Target, a DUF1488 domain-containing protein from Nitrosomonadales: MNHHRVKRNEFRLGDGAAVSIEYWTDPKTVCVAAFGTDGHQISLAVYQASVDSADAFNPQIQEALIDSLANALEYDLINHPEIHVRKR

Starting binder, a nanobody (VHH): EVQLVESGGGLVQPGGSLRLSCAASGVISGTNLMGWFRQAPGKGREFVATHFRIGYGVRTNYADSVKGRFTISRDNAGNSVYLQMNSLRAEDTAVYYCLFLQRPSRLYSEFEAYWGQGTQVTVSS

Computed backbone of the complex, before any changes:
């Protein structure tokens, strides 16, 4: 379903592509993906982690997960683009 | 499957020290985070400290309330994370939970999060 995405970070890849790392949450899941300036998803995958029901809507747990997933996605896009970024 | 065992909690006077340990069983490789959260009675879990391993790098983060007093560290094999807690205060009283977050391989986009069952820290005169 459509979710309100929040920008976490912006950078350029080695091929010059501008990238926005963006996240969204629902009660039990934190999701992170990469998007182009046109708003289309450029990462092949959505990085995600589930949270326990007791921790749903806990902003400090959500922040720890978002930070981890976003750093992992940025690292992978820079270092392993063939796995996670559809070219062109 | 990963299992986490926390230890090292106890009763201590203000100004004292404790060292918490969390041992992870299972596969520990690649991108992973280990860390500590705490929960005081009537409150939600609050962030304490994280040790995030990504590629060949390490990043640590601390809650402002514990900076300078708490130190997170990890053993050479990366199976255990430790929290050295110095200059303890009454507001540090909580159940401390270990968090482990990992991706089984870099081909996976779904990260697995595991929590320990907690260890009680009580700071009271």
């Amino acid at each position: 379903m459509n979710h309100h995405r929040v920008k976490r970070n912006e950078f350029r890849l080695g091929d010059g592509a501008a990238v926005s790392i963006e996240y969204w949450t629902d009660p039990k899941t934190v999701c992170v993906a990469a998007f182009g300036t046109d708003g289309h998803q450029i990462s092949l995958a959505v990085y995600q982690a589930s949270v326990d029901s007791a921790d749903a809507f806990n902003p400090q747990i959500q922040e720890a997960l978002i930070d981890s997933l976003a750093n992992a996605l940025e690292y992978d896009l820079i270092n392993h683009p063939e796995i996670h970024v559809r070219k062109r | 499957e990963v299992q986490l065992v926390e230890s090292g909690g106890g009763l201590v006077q203000p100004g004292g020290s404790l060292r918490l340990s969390c041992a992870a069983s299972g596969v520990i490789s690649g991108t992973n985070l280990m860390g500590w959260f705490r929960q005081a009675p009537g409150k939600g879990r609050e962030f304490v400290a994280t040790h995030f391993r990504i590629g060949y790098g390490v990043r640590t983060n601390y809650a402002d309330s514990v900076k300078g007093r708490f130190t997170i560290s990890r053993d050479n094999a990366g199976n255990s994370v430790y929290l050295q807690m110095n200059s303890l205060r009454a507001e540090d009283t909580a159940v401390y939970y270990c968090l482990f977050l990992q991706r089984p391989s870099r081909l996976y986009s779904e990260f697995e999060a595991y929590w320990g069952q907690g260890t009680q820290v009580t700071v009271s005169s």

The site is a mostly helical face of the target, running from Asp55 to His84, together with the neighbouring loop and strand from Leu44 to Ser50. The nanobody's framework residues Phe37, Arg45, Phe47 and Trp115 gather around target Gln60 and Ile61. CDR2 lies near target Asn71, and CDR3 reaches both the helices and the strand. Numbering is sequential along each chain and follows no antibody scheme.

Nothing here has been assayed: every structure and every effect on binding is a model's prediction. Each variant is compared with the parent sequence, the best design up to that point. Changes are always in the binder.

## Variant 1

With Gly55→Asp, Arg106→Ser, Leu107→Phe and Phe111→Tyr, predicted affinity for the target decreases sharply. The model finds no reliable placement for this binder. In the parent, Phe111 of CDR3 lies against target Tyr47, Leu69 and Ala72, and its backbone hydrogen-bonds to that of target Gln48. Arg106 rests on target Ile83, while Gly55 and Leu107 only graze the surface. The loss cannot be assigned to any one change.

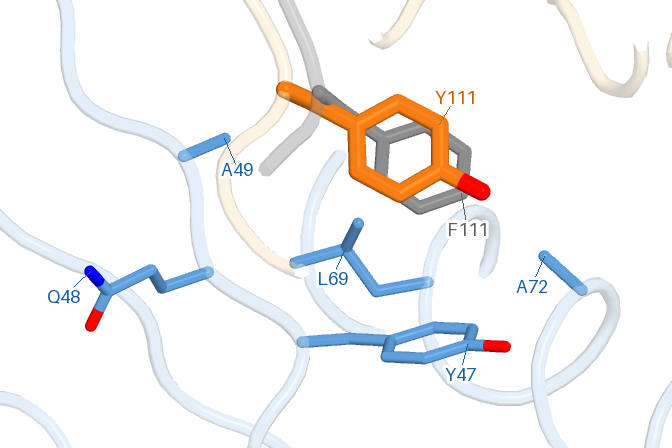
Phe111→Tyr beside target Tyr47, Gln48, Leu69 and Ala72, with the old side chain gray, the new one orange and target residues blue. In every panel, a dashed line is a polar contact in that particular model; the discussion ignores those that don't recur across predictions.

## Variant 2

Note on Phe52→Trp: predicted binding stays about level. This CDR2 ring sits against target Ser68 and Asn71, and the larger indole also reaches target Ala72. There appears to be room for the bulk, but little to gain from it. Phe52 stays.

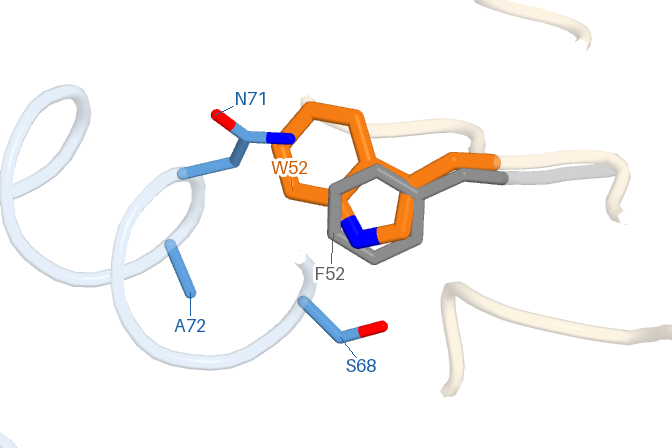
Phe52→Trp with target Ser68, Asn71 and Ala72.

## Variant 3

The model suggests that Ser109→Tyr leaves affinity roughly where it was. Serine at this CDR3 position hydrogen-bonds to the backbone of target Val46. Tyrosine gives up that bond and adds contact with target Ala45, keeping the packing on target Tyr47 and the backbone bond to target Gln48. Binder Tyr108 also meets target His84. The gains may offset the loss, and the parent sequence stands.

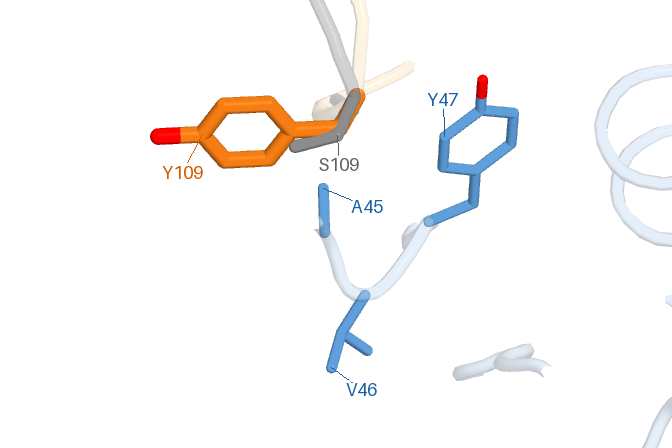
Ser109→Tyr with target Ala45, Val46 and Tyr47.

## Variant 4

For Phe111→Tyr alone, the model expects binding to fall. The ring keeps target Tyr47 and Leu69, and the backbone bond survives, but contact with target Ala72 goes. Elsewhere, binder Arg45 leaves target Ile61 and binder Leu33 gains target Ser68. A hydroxyl probably fits poorly in this largely nonpolar patch, which may also account for part of the loss in variant 1. Phe111 stays.

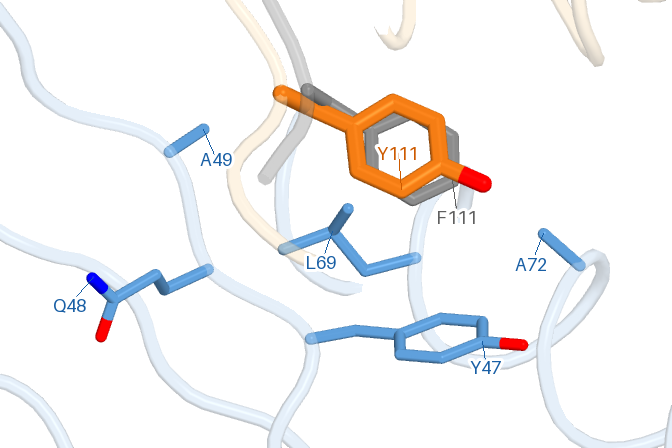
Phe111→Tyr with target Tyr47, Gln48, Ala49, Leu69 and Ala72.

## Variant 5

Note: Arg103→Thr is expected to weaken the complex severely. The parent's arginine, in CDR3, forms a salt bridge with target Asp76 and a hydrogen bond with target Tyr47. With threonine, the model cannot settle on a binding arrangement. A short, neutral side chain presumably lacks both the reach and the charge this position needs, so Arg103 is retained.

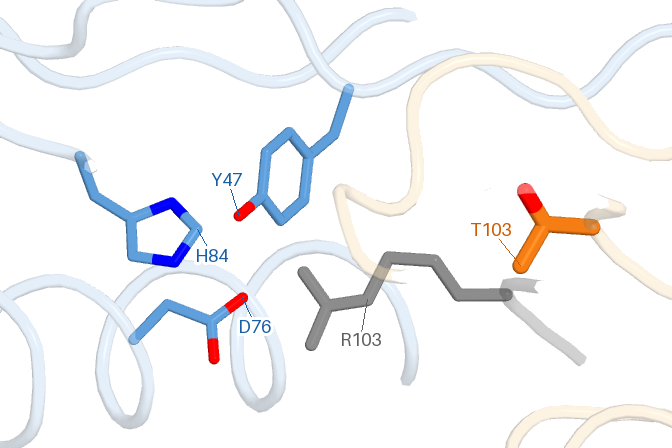
Arg103→Thr with target Tyr47, Asp76 and His84.

## Variant 6

For the variant with Thr31→Trp, Leu33→Ile, Arg106→Leu and Ser109→Thr, modelled binding deteriorates. In CDR1, Trp31 settles on target Ala72 and Tyr75, and Ile33 on target Ser68, where the old residues made only glancing contact. In CDR3, Leu106 loses target Ile83, and Thr109 trades the bond to target Val46 for packing on target Ala45. The added packing does not pay off, though no single change can be blamed. None is kept.

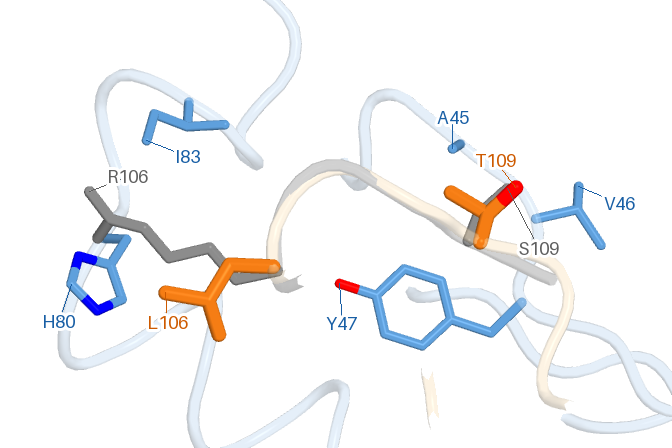
Ser109→Thr and Arg106→Leu with target Ala45, Val46, Tyr47, His80 and Ile83.

## Variant 7

Following Phe52→Tyr, Arg103→Ser, Ser109→Thr and Phe111→Gly, computed affinity decreases steeply. No dependable complex emerges. The set removes both the charge facing target Asp76 and the ring lying on target Tyr47, Leu69 and Ala72. Given variants 4 and 5, those are the likeliest causes. The parent sequence is unchanged.

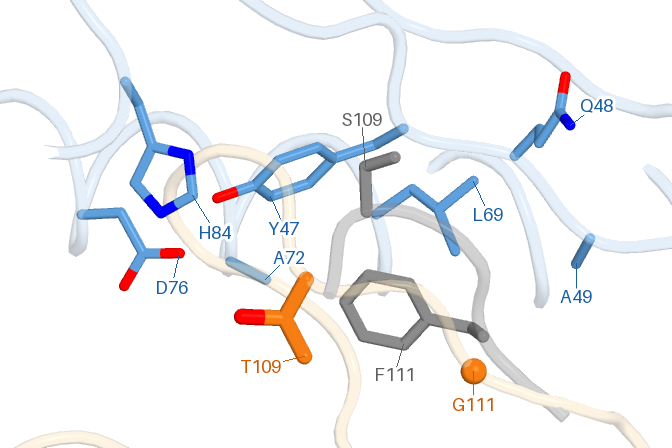
Phe111→Gly and Ser109→Thr, with the variant laid onto the parent's pose near target Tyr47, Gln48, Leu69 and Ala72.

## Variant 8

Note on Phe52→Thr: predicted binding goes up. Phenylalanine lay against target Ser68 and Asn71, whereas threonine makes no lasting contact in this model. Binder Leu33 now packs on target Ser68. A small residue may let neighbouring groups settle closer to the helix, but since tryptophan did no harm here, simple crowding is an incomplete explanation. Thr52 enters the parent sequence.

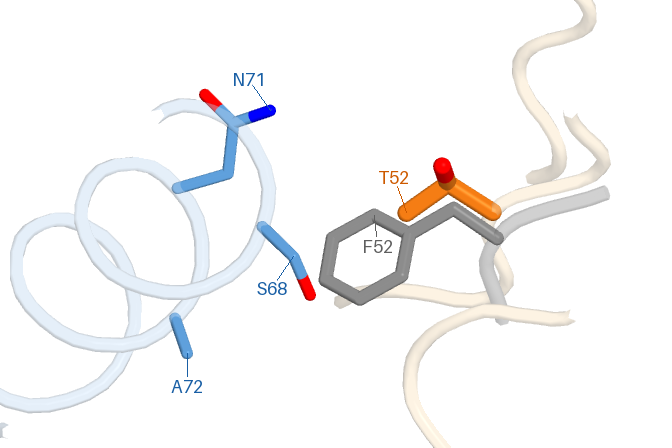
Phe52→Thr with target Ser68, Asn71 and Ala72.

## Variant 9

The model suggests that Arg103→Tyr, Arg106→Lys, Ser109→Met and Phe111→Ile leave affinity far lower than before. The binder's position becomes uncertain. Among these CDR3 changes, tyrosine cannot replace the salt bridge to target Asp76, and branched isoleucine may not reproduce the flat packing of Phe111. The individual effects are unresolved, and the set is dropped.

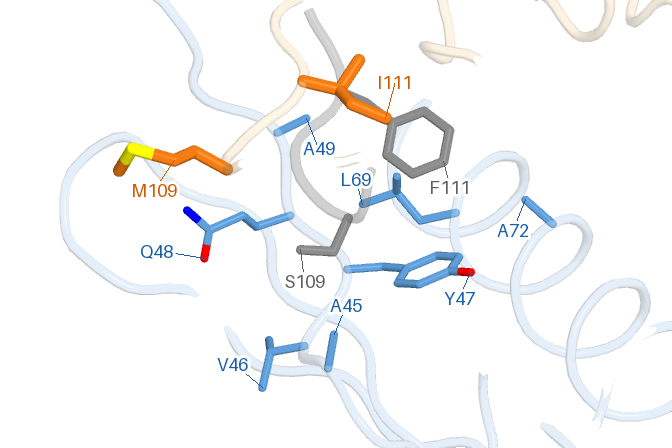
Phe111→Ile and Ser109→Met, with the variant superposed on the parent's pose beside target Val46, Tyr47, Gln48 and Leu69.

## Variant 10

For Gly30→Arg, the model expects binding to rise. Neither residue at this CDR1 position touches the target consistently, and the only new contact is binder Arg103 packing on target Tyr47. The contacts do not really explain the gain. Replacing glycine could restrain the loop, or the positive charge could suit the acidic target from a distance. Arg30 is carried forward.

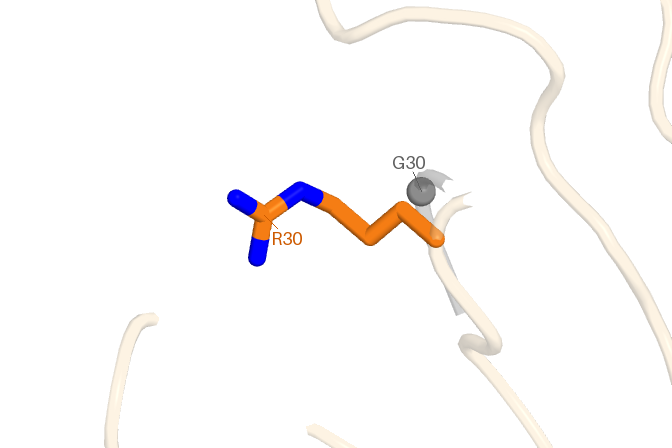
Gly30→Arg, with no target residue close enough to be drawn.

## Variant 11

Note: Gly55→Pro, Arg106→Ser, Ser109→Gly and Glu110→Asp are together expected to strengthen the complex. In CDR2, Gly55 only brushed target Tyr75, while proline fits against target Asn71, Glu74 and Tyr75. Its ring offers a compact packing surface and may stiffen the loop. Binder Asn32 also gains hydrogen bonds to target Ser68.

CDR3 gives up several contacts. Ser106 and Gly109 have no steady partners, and Asp110 still touches target Gln48 but lacks the glutamate's hydrogen bond. Binder Leu107 moves from target Ile83 to Leu44, and binder Arg103 lets go of target Tyr47 while keeping its salt bridge. Proline is a plausible source of the gain, but is not tested alone. All four changes join the parent sequence.

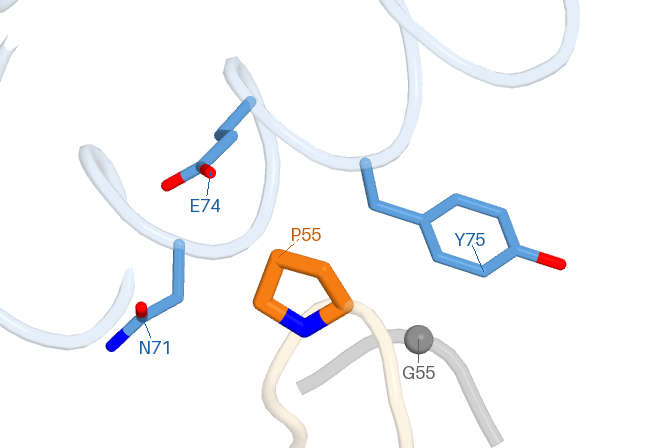
Gly55→Pro, with the old binder laid onto the new pose beside target Asn71, Glu74 and Tyr75.

## Variant 12

With Asn32→Val, Leu33→Gln, Arg53→Asn and Tyr56→Thr, binding probably improves, according to the model. Gln33 keeps the leucine's packing on target Ala64 and Ser68, and its amide adds a hydrogen bond to the backbone of target Ala64. Val32 gives up the asparagine's bonds to target Ser68, and binder Phe37 gains contact with target Ala64. Binder positions 53 and 56 have little contact before or after. Credit belongs to the set, which is adopted whole.

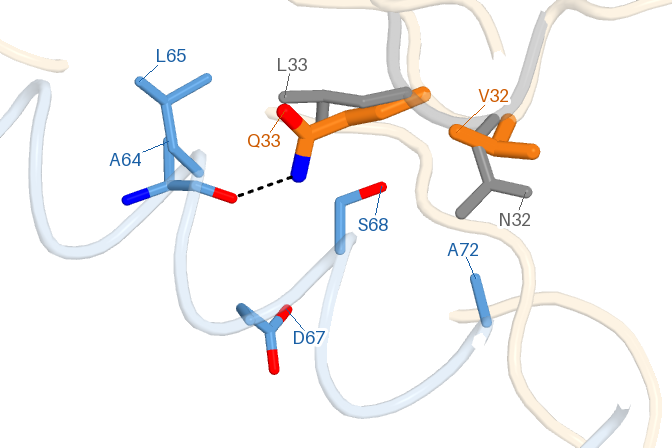
Leu33→Gln and Asn32→Val with target Ala64, Leu65, Asp67, Ser68 and Ala72.

## Variant 13

After Gln33→His, Arg59→His, Leu101→Tyr and Tyr108→Gly, predicted affinity decreases greatly. The model no longer docks the binder with confidence. In the parent, Gln33 bonds to target Ala64, Arg59 of CDR2 forms a salt bridge with target Asp67, Leu101 rests on target Leu65, and Tyr108 covers target Leu44 and Ala45. Disturbing so much of the interface at once obscures the cause. The parent sequence stands.

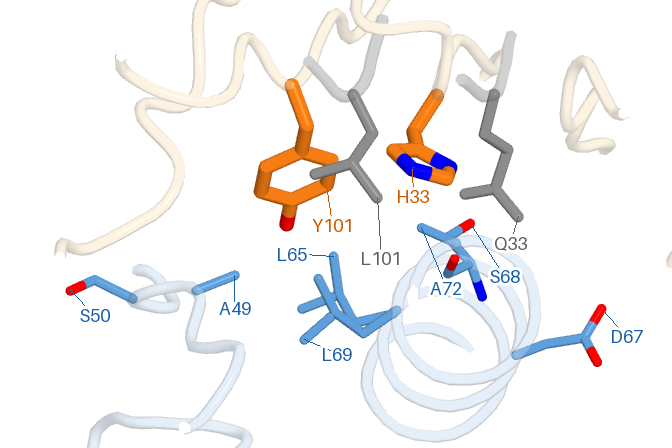
Gln33→His and Leu101→Tyr with target Leu65, Asp67, Ser68 and Leu69.

## Variant 14

Note on Ile54→Trp, Arg59→Phe, Arg103→Ser and Phe111→Tyr: computed binding goes far down. No convincing complex is obtained. The arginines that pair with target Asp67 and Asp76 are both gone, a bulky ring replaces the isoleucine on target Asn71, and the unfavorable Tyr111 returns. Losing Arg103 might be enough by itself, so little is learned about binder positions 54 and 59. Nothing is kept.

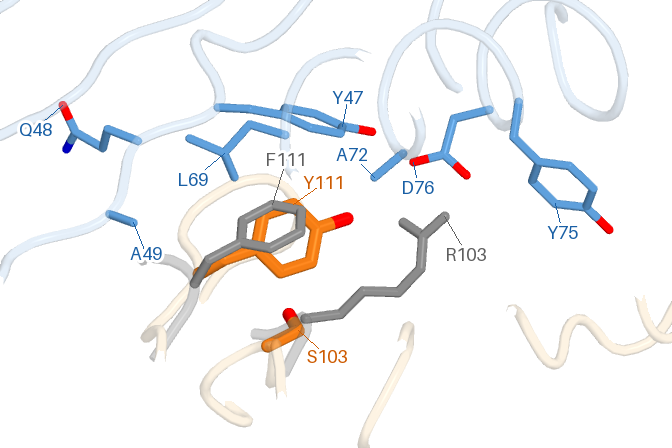
Phe111→Tyr and Arg103→Ser with target Tyr47, Leu69, Ala72 and Asp76.

## Variant 15

The model suggests that Ile54→Phe, Arg59→Gly, Tyr108→Val and Phe111→Ser leave affinity much lower than before. The placement is again unreliable, although Arg103 is present. Its salt bridge apparently cannot make up for a set that removes the charge facing target Asp67 and the rings over target Leu44 and Leu69. The set is discarded.

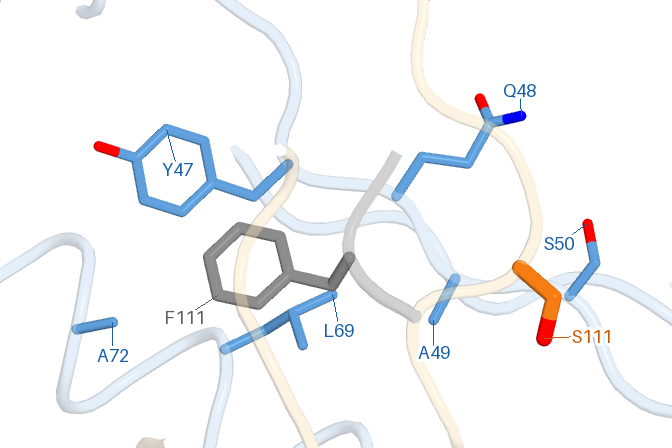
Phe111→Ser, with the variant laid onto the parent's pose near target Tyr47, Gln48, Leu69 and Ala72.

## Variant 16

For Leu101→Ile, the model expects binding to hold about steady. Isoleucine keeps this CDR3 position on target Leu65 and adds target Ala64 and Ser68. Binder Gln33 loses its packing on those two residues but gains a hydrogen bond to target Ser68, which binder Thr52 stops touching. The contacts seem mainly to be redistributed among neighbours. Leu101 remains.

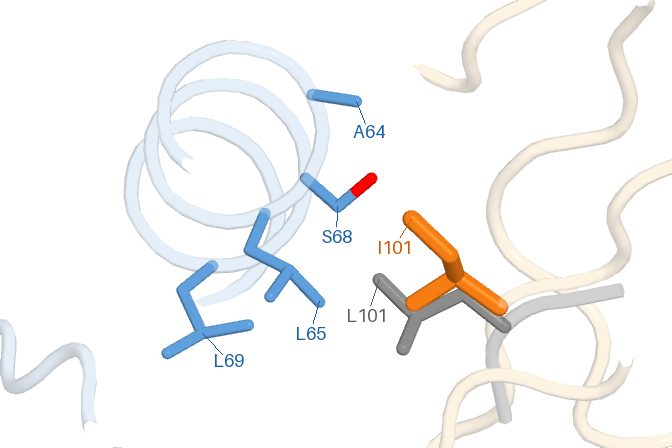
Leu101→Ile with target Ala64, Leu65, Ser68 and Leu69.

## Variant 17

Note: Asp110→Met is expected to leave the strength of the complex essentially unchanged. The longer side chain extends this CDR3 contact from target Gln48 to Ala49 and Ser50, while binder Arg45 loses its packing on target Ile61. A negative charge seems unnecessary here, and covering more of the strand brings no net benefit. Asp110 stays.

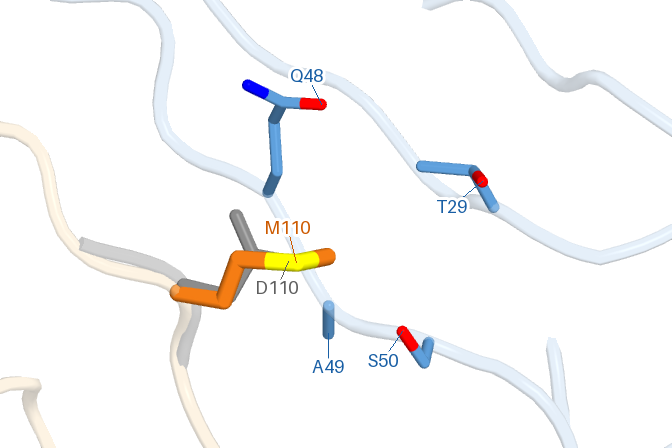
Asp110→Met with target Gln48, Ala49 and Ser50.

## Variant 18

For the Val32→Asn variant, predicted binding deteriorates. Valine hardly touches target Ser68, whereas the restored asparagine hydrogen-bonds to both its backbone and its side chain. Those bonds may not repay the cost of taking an amide out of water, or valine may shape CDR1 better. The reversal suggests that Val32 contributed to the gain in variant 12, and valine is retained.

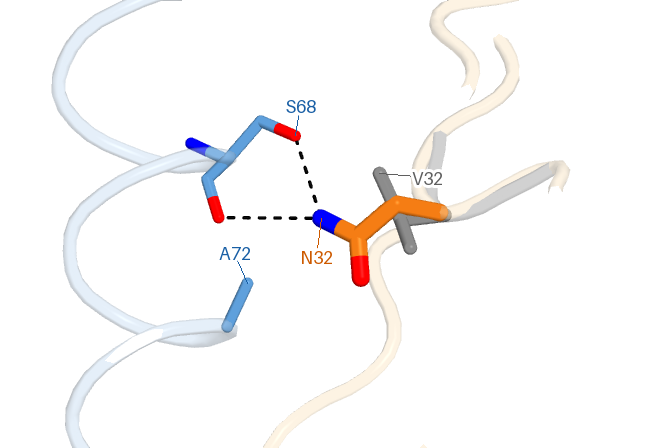
Val32→Asn with target Ser68 and Ala72.

## What the predictions favor

The best design is variant 12, which carries Gly30→Arg, Asn32→Val, Leu33→Gln, Phe52→Thr, Arg53→Asn, Gly55→Pro, Tyr56→Thr, Arg106→Ser, Ser109→Gly and Glu110→Asp. It is predicted to bind far better than the starting nanobody, with a confidently modelled interface.

Final sequence: EVQLVESGGGLVQPGGSLRLSCAASGVISRTVQMGWFRQAPGKGREFVATHTNIPTGVRTNYADSVKGRFTISRDNAGNSVYLQMNSLRAEDTAVYYCLFLQRPSSLYGDFEAYWGQGTQVTVSS

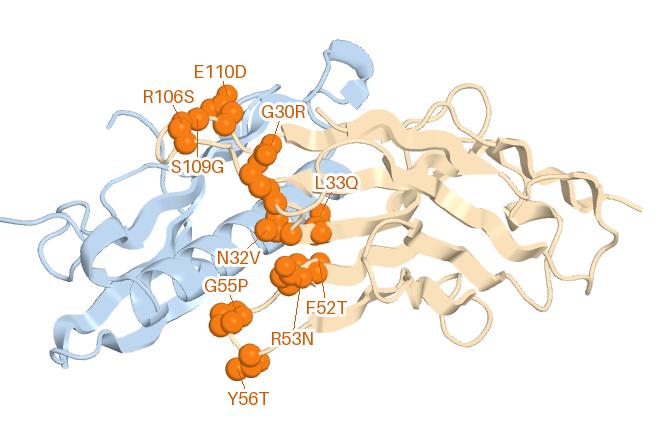
The whole final complex, with the target pale blue, the binder pale orange and side chains that differ from the start as orange spheres.

The predictions most clearly favor two CDR3 residues: Arg103, with a long cationic side chain reaching target Asp76, and Phe111, with a nonpolar ring on target Tyr47, Leu69 and Ala72. Single changes also support arginine at binder position 30, valine at 32 and a small threonine at 52, for reasons that are less clear.

Binder Gln33 on target Ala64, Pro55 on target Asn71, Glu74 and Tyr75, and Arg59 opposite target Asp67 look useful, but are tested only in combinations. Position 101 accepts either leucine or isoleucine against target Leu65, while 109 and 110 tolerate quite different side chains. Binder Leu107 and Tyr108 cover target Leu44 and Ala45. The framework contacts around target Gln60 and Ile61, and the salt bridge from binder Arg45 to target Asp55, are present at both start and finish but are never probed directly.

The predictions argue against removing Arg103, against replacing Phe111 even with tyrosine, and against assuming that extra bulk or another hydrogen bond will improve binding.